The binder, a nanobody, covered a surface of a Burkholderiaceae metal ABC transporter ATPase formed by several β-strands and adjoining loops. All structures and binding outcomes described here were computed, and none was measured.

Target sequence: MGVGMQIAYLGFAGSAALEAEAGAQLVRLDRFRALISGCHLAIEALHTGNGRRAYDVRLDLITRGNELRPVQRCVGEDAKEAMCRAFTEAERALLALQNGQGKGTAATSPALEPGPHAHH

Starting binder sequence: QLQLQESGPGLVKPSETLSLTCTVSGGSISDDDAAWGWIRQPPGKGLEWIGHIYYTGGAFYEPSLENRVTISVDTSKNQFSLKLSSVTAADTAVYYCARYDRRTGEEHRGQGTLVTVSS

Folding the sequences together gives this model.
Amino acid sequence: MGVGMQIAYLGFAGSAALEAEAGAQLVRLDRFRALISGCHLAIEALHTGNGRRAYDVRLDLITRGNELRPVQRCVGEDAKEAMCRAFTEAERALLALQNGQGKGTAATSPALEPGPHAHH
Amino acid sequence: QLQLQESGPGLVKPSETLSLTCTVSGGSISDDDAAWGWIRQPPGKGLEWIGHIYYTGGAFYEPSLENRVTISVDTSKNQFSLKLSSVTAADTAVYYCARYDRRTGEEHRGQGTLVTVSS
Repeated sequence: MGVGMQIAYLGFAGSAALEAEAGAQLVRLDRFRALISGCHLAIEALHTGNGRRAYDVRLDLITRGNELRPVQRCVGEDAKEAMCRAFTEAERALLALQNGQGKGTAATSPALEPGPHAHH
Repeated sequence: QLQLQESGPGLVKPSETLSLTCTVSGGSISDDDAAWGWIRQPPGKGLEWIGHIYYTGGAFYEPSLENRVTISVDTSKNQFSLKLSSVTAADTAVYYCARYDRRTGEEHRGQGTLVTVSS
């Protein structure tokens, strides 16, 4: 029914604060539950040479058609802030999909290939 | 240009492990803008996503397969792989490897290889 999430932490153990933020961010995607069934969030600690830590946040959306749609990765020294940016990008992509692609502006070509490889 | 080629045995016995390799040419697997995935199509059915991996090691799997599937990357060989354990006839399918472009959302899929699970 709703949007599921899997989280992976790479190079660190995560935190209760990051888990809570991920859950809060996932709520932003609930309005798109007709388009997506889940998402995969990977947060990787990057080792800089100067002792400062950066985090690489990757978010992939799983469509109801079982298609993987990657969101552009977000990097920052604040993992929570980078995560927020990733979900903002996901929201923008889903809004564009919902408003521009699903409405069909005189898409005239019928499906011409009746094979098992039909996907959209 | 970028090409993806599946390889591995076309016939696997029940209860054994299905093992496939995808060789990437015309581009690098060590690509921050890519996710590397496996998809399959059982006879007469639609495409099923199996899982994907980033070259740094983060992997995600279809929940129904999670207990049986492993995807790995070998950056030195420019390859990634699929292992699916404890196979049954239900795992007979055409298996595809794919690259997902994080900038465009585009899927680039290999030619596919048929794997038959049979005694």

On the strands, the target's Ala8, His40, Ala42, Ile62 and Leu68 offered packing surfaces alongside the charged Glu44, Arg58 and Asp60. The binder's CDR2 loop and framework Trp49 covered much of this area. CDR3 reached target Pro70 and Val71, and CDR1 reached target Arg73.

## Trial 1: Gly105Pro

Binder Gly105, in CDR3, grazed target Pro70. With Gly105Pro, predicted binding held steady, and the starting design was retained. Proline made no lasting target contact, although binder Asp33 gained a salt bridge to target Arg73 and binder Arg102 a hydrogen bond to the backbone of target Leu59.

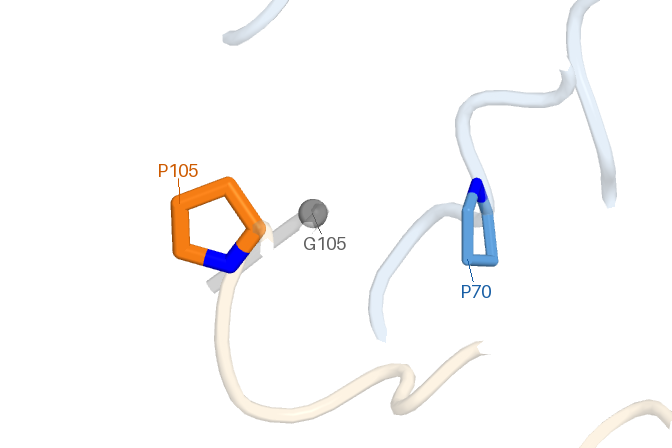
Gly105Pro beside target Pro70, with the old side chain gray, the new one orange and target residues blue. Only one of the repeated predictions is pictured each time, with dashes for its possible hydrogen bonds; a bond that most other predictions lack is treated as absent in the text.

## Trial 2: Tyr54Phe/Phe60Trp

In CDR2, Tyr54 lay against target Ala42 and Arg58 and hydrogen-bonded to Asp60, while binder Phe60 covered target Gln6, Ala8, His40, Leu41 and Ala42. Tyr54Phe/Phe60Trp appeared to hurt predicted binding severely and was discarded. No reliable pose emerged. Tryptophan may have been too bulky, but the mutations were not separated.

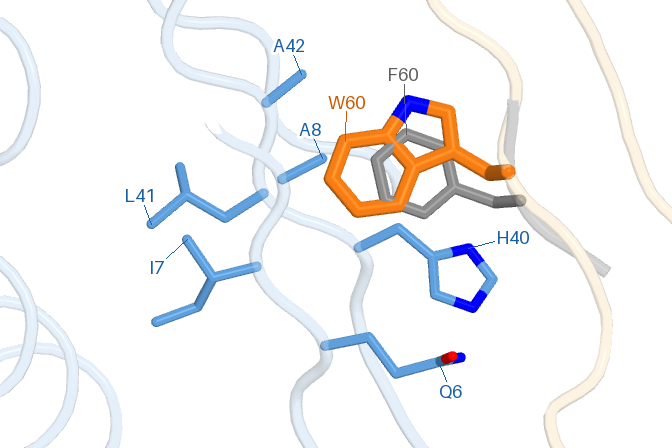
Phe60Trp among target Gln6, Ala8, His40 and Ala42.

## Trial 3: Gly58Met/Phe60Trp

Phe60Trp was next paired with methionine at CDR2 Gly58, which lightly touched target Leu10. The variant was predicted to lose affinity and was dropped. It could not be placed reliably either, which cast suspicion on the shared tryptophan without isolating it.

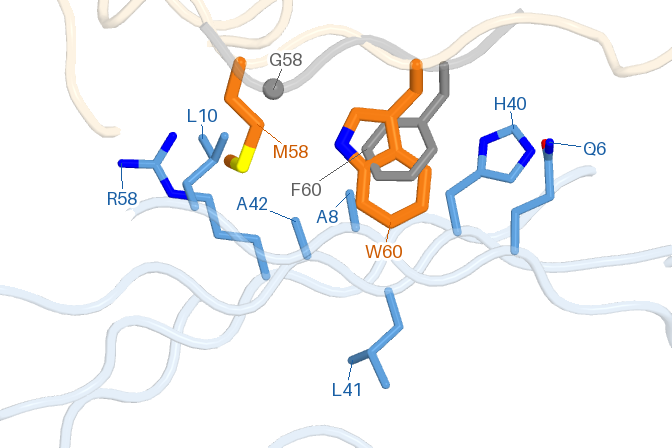
Gly58Met/Phe60Trp near target Ala8, Leu10, His40 and Ala42.

## Trial 4: Ala34Gly

Ala34, in CDR1, had no persistent target contact. Ala34Gly greatly weakened modelled binding and was rejected. The pose was uncertain, and contacts did not explain the loss. Flexible glycine may have loosened the structure supporting the binding loops.

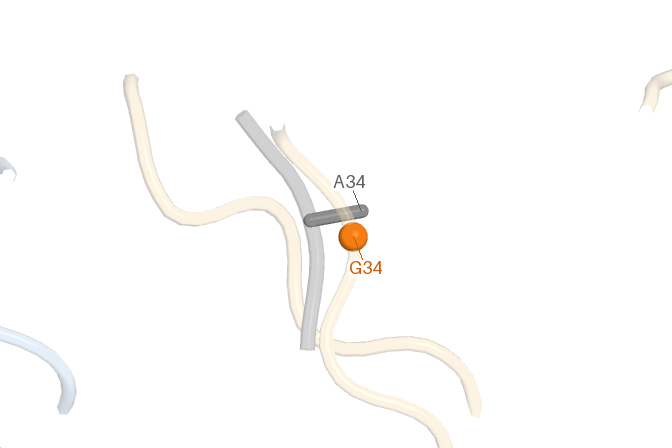
Ala34Gly, with no target residue near enough to draw.

## Trial 5: Arg102His

Arg102, in CDR3, met target Arg58 and Pro70, formed a salt bridge with Asp60 and hydrogen-bonded to the Val71 backbone. Arg102His was predicted to benefit binding and became the best design so far. Histidine kept the Pro70 and Val71 contacts and hydrogen-bonded to Asp60, while binder Asp33 gained a salt bridge to target Arg73. A shorter, largely neutral side chain plausibly satisfied Asp60 without bringing positive charge near target Arg58.

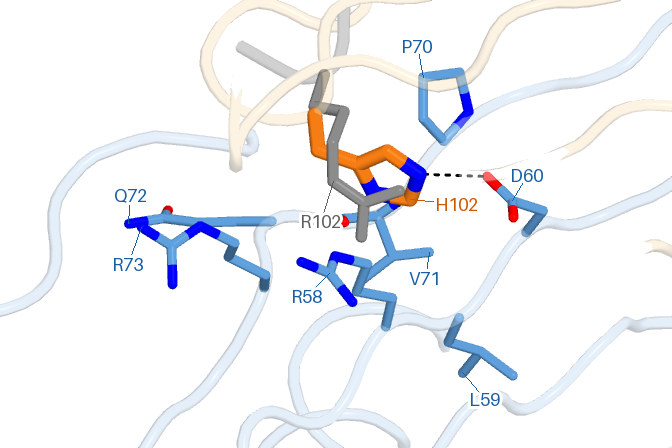
Arg102His among target Arg58, Asp60, Pro70, Val71 and Arg73.

## Trial 6: Tyr54Phe

Tyr54Phe alone removed the binder hydroxyl that bonded to target Asp60. Computed binding was essentially unchanged, and the mutation was not kept. The ring still rested on target Ala42 and Arg58, though a backbone hydrogen bond between binder Asp32 and target Arg58 disappeared. The hydroxyl seemed dispensable in this design.

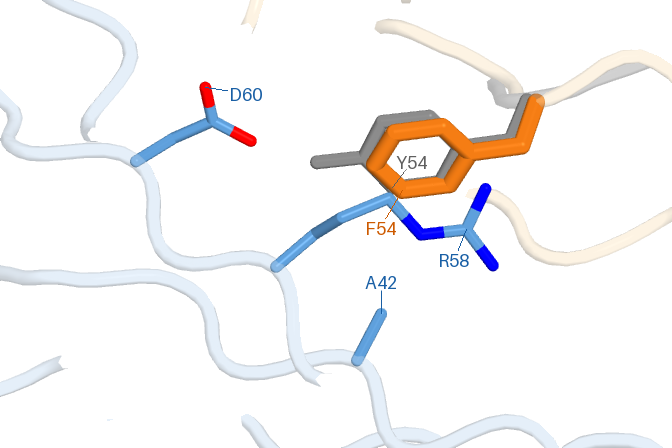
Tyr54Phe beside target Ala42, Arg58 and Asp60.

## Trial 7: Tyr100Phe/Arg103Leu

In CDR3, Tyr100 lay on target Leu68 and Pro70, whereas binder Arg103 had no stable target partner. Tyr100Phe/Arg103Leu appeared to reduce predicted binding sharply and was discarded. Without a dependable pose, the cause remained open: either the lost hydroxyl or the exchange of a charge for a hydrophobic group could have disturbed the loop.

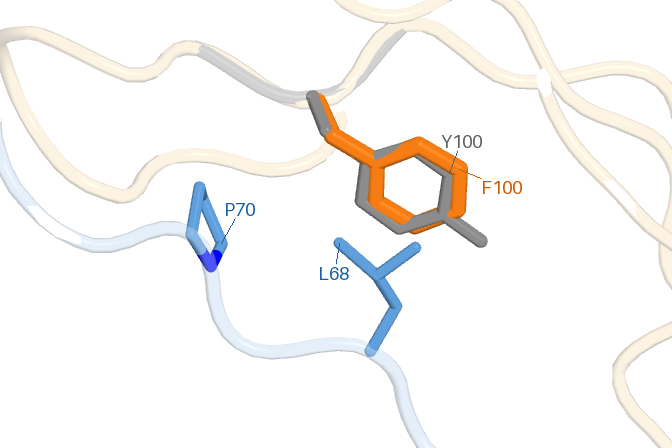
Tyr100Phe near target Leu68 and Pro70, with the variant superimposed on the earlier pose.

## Trial 8: Glu107Tyr

Glu107, in CDR3, did not consistently reach the target. The Glu107Tyr variant was expected to match the affinity of the best design so far and was not adopted. The binder shifted, and tyrosine brushed target Ala106, Ala107 and Thr108, probably too lightly to matter.

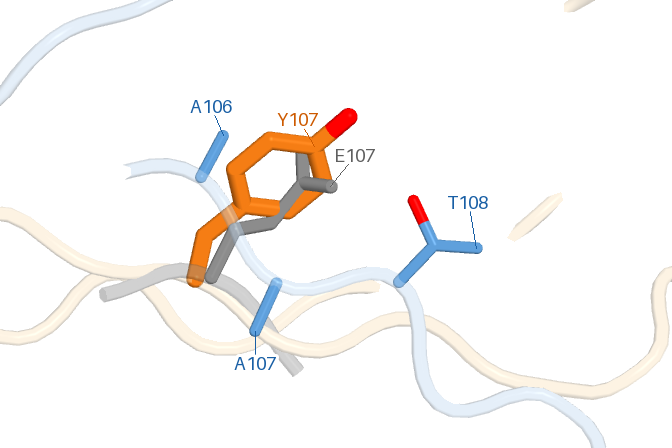
Glu107Tyr near target Ala106, Ala107 and Thr108, with the old binder superimposed on the new pose.

## Trial 9: Phe60Ser

Binder Phe60 now spanned target Gln6, Ile7, Ala8, His40, Leu41 and Ala42. Phe60Ser hurt predicted binding and was rejected. Serine retained only the His40 contact and the pose moved, suggesting that a small polar group could not replace a ring bridging two strands.

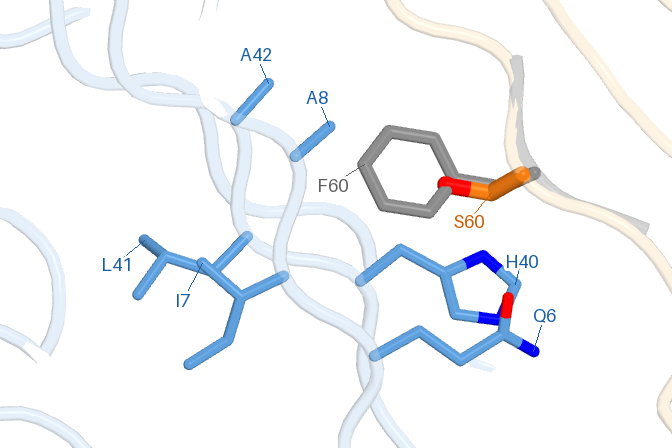
Phe60Ser among target Gln6, Ala8, His40 and Ala42.

## Trial 10: Asp33Ser/Tyr54Trp

Asp33, in CDR1, formed a salt bridge with target Arg73, and binder Tyr54 contacted target Ala42, Arg58 and Asp60. Asp33Ser/Tyr54Trp was predicted to be neutral and was not carried forward. Serine hydrogen-bonded to Arg73, while tryptophan kept the packing but lost the Asp60 bond. Both may have been adequate substitutes, or their effects may have cancelled.

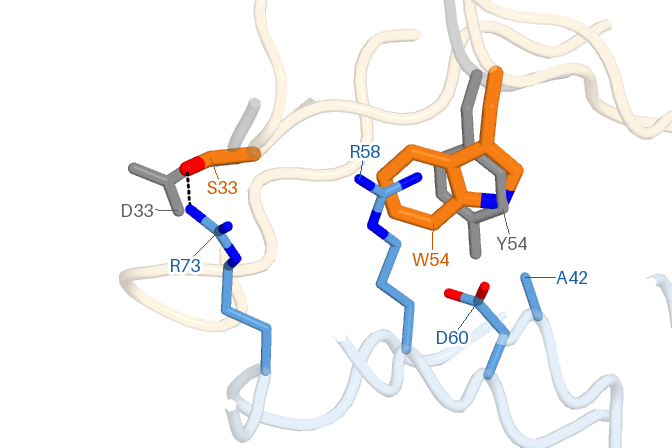
Asp33Ser/Tyr54Trp with target Ala42, Arg58, Asp60 and Arg73.

## Trial 11: His52Ala/Tyr54Pro

His52, in CDR2, sat against target His40, Asp60 and Leu68 and, like binder Tyr54, hydrogen-bonded to Asp60. With His52Ala/Tyr54Pro, predicted binding deteriorated greatly, and the pair was dropped. No trustworthy pose was found. Losing two aromatic rings probably removed central contacts, and proline may also have distorted the loop.

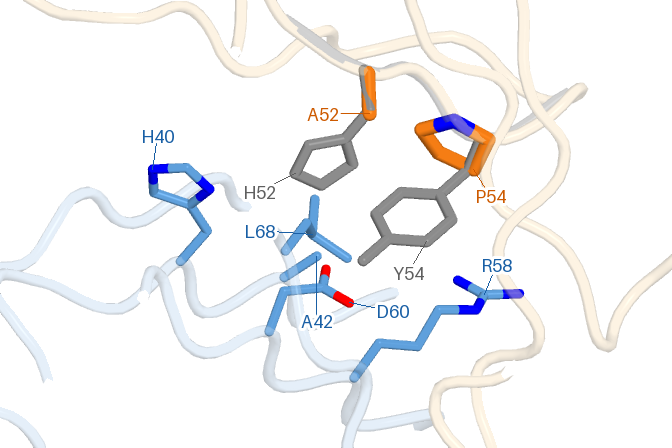
His52Ala/Tyr54Pro overlaid on the earlier pose, near target His40, Arg58, Asp60 and Leu68.

## Trial 12: Tyr54Glu

Tyr54Glu replaced the binder ring lying on target Ala42 and Arg58 with an acid. It appeared highly damaging to modelled binding and was rejected. The pose was unresolved, but glutamate plausibly sacrificed aromatic packing while placing negative charge near target Glu44 and Asp60.

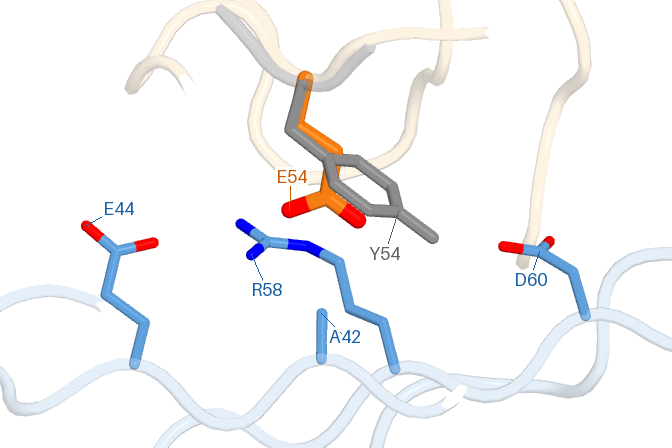
Tyr54Glu overlaid on the earlier pose, near target Ala42, Glu44, Arg58 and Asp60.

## Trial 13: Gly105Pro

Binder Gly105, still only grazing target Pro70, was mutated again, now alongside binder His102. The Gly105Pro variant was predicted to gain affinity and became the best design so far. Proline packed against target Pro70 and Gln72, and His102 gained packing with target Asp60 while losing its bond to the Val71 backbone. Since the mutation had been neutral alongside Arg102, histidine may have positioned CDR3 so that the rigid proline ring could reach the target.

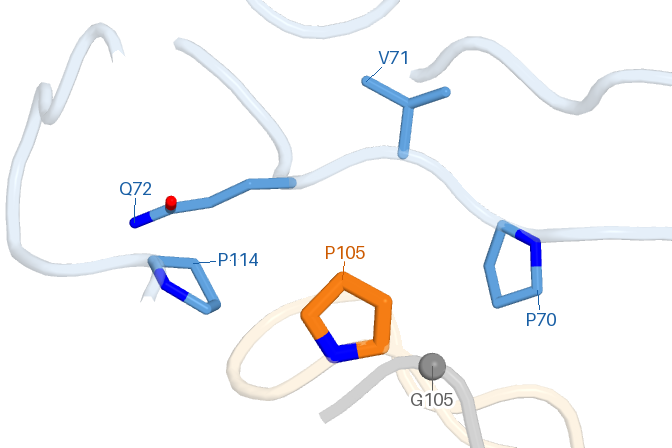
Gly105Pro beside target Pro70, Val71 and Gln72.

## Trial 14: Asp33Ser

Asp33Ser alone removed the binder charge paired with target Arg73. The change was neutral for predicted binding, and aspartate stayed. Serine scarcely reached Arg73, while binder His102 gained contact with target Arg58. The salt bridge may have contributed little, as is common for solvent-exposed pairs.

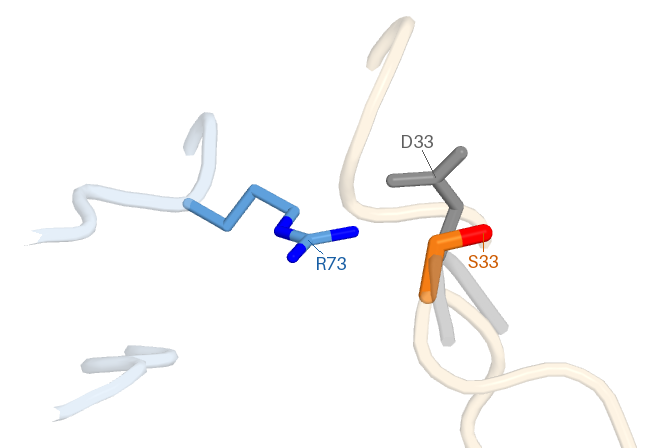
Asp33Ser beside target Arg73.

## Trial 15: Tyr54Trp/Tyr61Phe

Binder Tyr54 contacted target Ala42, Arg58 and Asp60, and Tyr61, also in CDR2, made a backbone hydrogen bond to target Gln6. Tyr54Trp/Tyr61Phe was predicted to be beneficial and became the best design so far. Tryptophan packed only against Arg58, and phenylalanine preserved the backbone bond, so no added contact explained the gain. A broad indole ring can interact favorably with arginine, but neither mutation was tested alone.

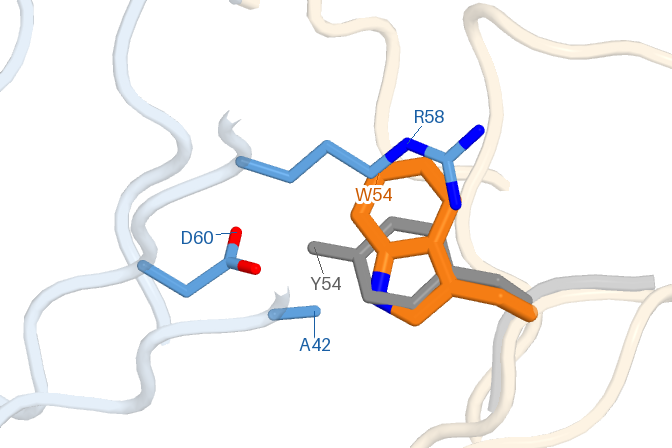
Tyr54Trp beside target Ala42, Arg58 and Asp60.

## Trial 16: Trp54Tyr/His102Arg

Binder Trp54 lay on target Arg58, and binder His102 engaged target Asp60, Pro70 and Arg73. When Trp54Tyr/His102Arg restored both starting residues, predicted binding deteriorated greatly, and the reversal was rejected. Tyrosine regained its hydrogen bond and arginine its salt bridge to Asp60, but the arginine sat close to the like-charged target Arg58. The pose shifted, and binder Pro105 lost its packing against target Pro70, Val71 and Gln72. Repulsion and lost packing were plausible causes, though the tyrosine's share was unknown.

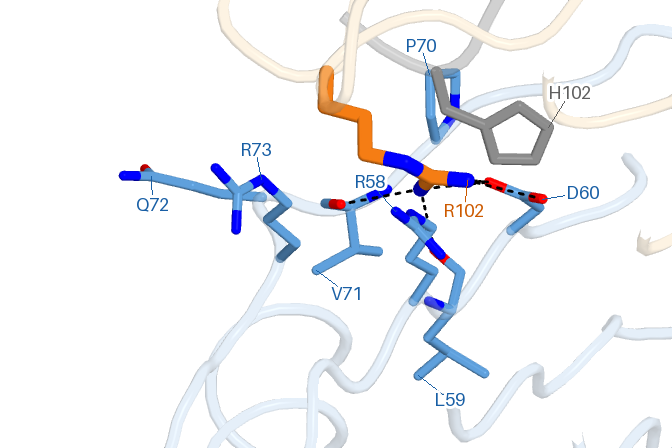
His102Arg among target Arg58, Asp60, Pro70 and Arg73.

## Trial 17: Phe60Tyr

Phe60Tyr added a hydroxyl to the binder ring covering target Gln6 to Ala8 and His40 to Ala42. It appeared to weaken computed binding severely and was discarded. Tyrosine hydrogen-bonded to the backbone of target Leu41 and Ala42 but no longer packed against them or Ile7. The new bonds probably did not repay the lost packing and the cost of burying a polar group.

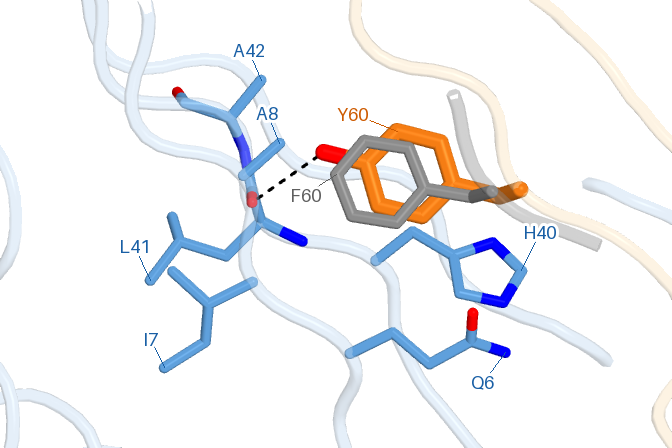
Phe60Tyr among target Gln6, Ile7, Ala8, His40, Leu41 and Ala42.

## Final design and target preferences

The overall best design carried Tyr54Trp/Tyr61Phe/Arg102His/Gly105Pro. It was predicted to bind far better than the starting design, with a confidently modelled interface.

Final binder sequence: QLQLQESGPGLVKPSETLSLTCTVSGGSISDDDAAWGWIRQPPGKGLEWIGHIWYTGGAFFEPSLENRVTISVDTSKNQFSLKLSSVTAADTAVYYCARYDHRTPEEHRGQGTLVTVSS

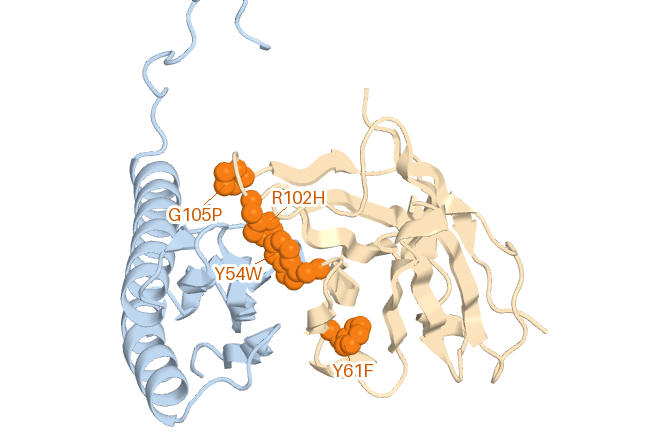
The final complex, with the target pale blue, the binder pale orange and side chains that differ from the start as orange spheres.

Over the strands, the predictions favored phenylalanine at binder position 60 and an aromatic ring at 54, facing target Arg58, with no evident need for a hydroxyl. Tryptophan at 54 did best when introduced with Phe61. In CDR3, they favored histidine at 102, bonding to target Asp60, combined with proline at 105 against target Pro70 to Gln72. Binder Trp49, His52, Thr56 and Tyr100 also carried the interface, although none was varied alone, whereas the salt bridge from binder Asp33 appeared optional.

The predictions disfavored serine or tyrosine at binder position 60, and probably tryptophan, as well as glutamate at 54, glycine at 34 and arginine at 102. The paired mutations His52Ala/Tyr54Pro and Tyr100Phe/Arg103Leu also fared poorly. Overall, they favored close packing and freedom from nearby like charges over additional hydrogen bonds or salt bridges.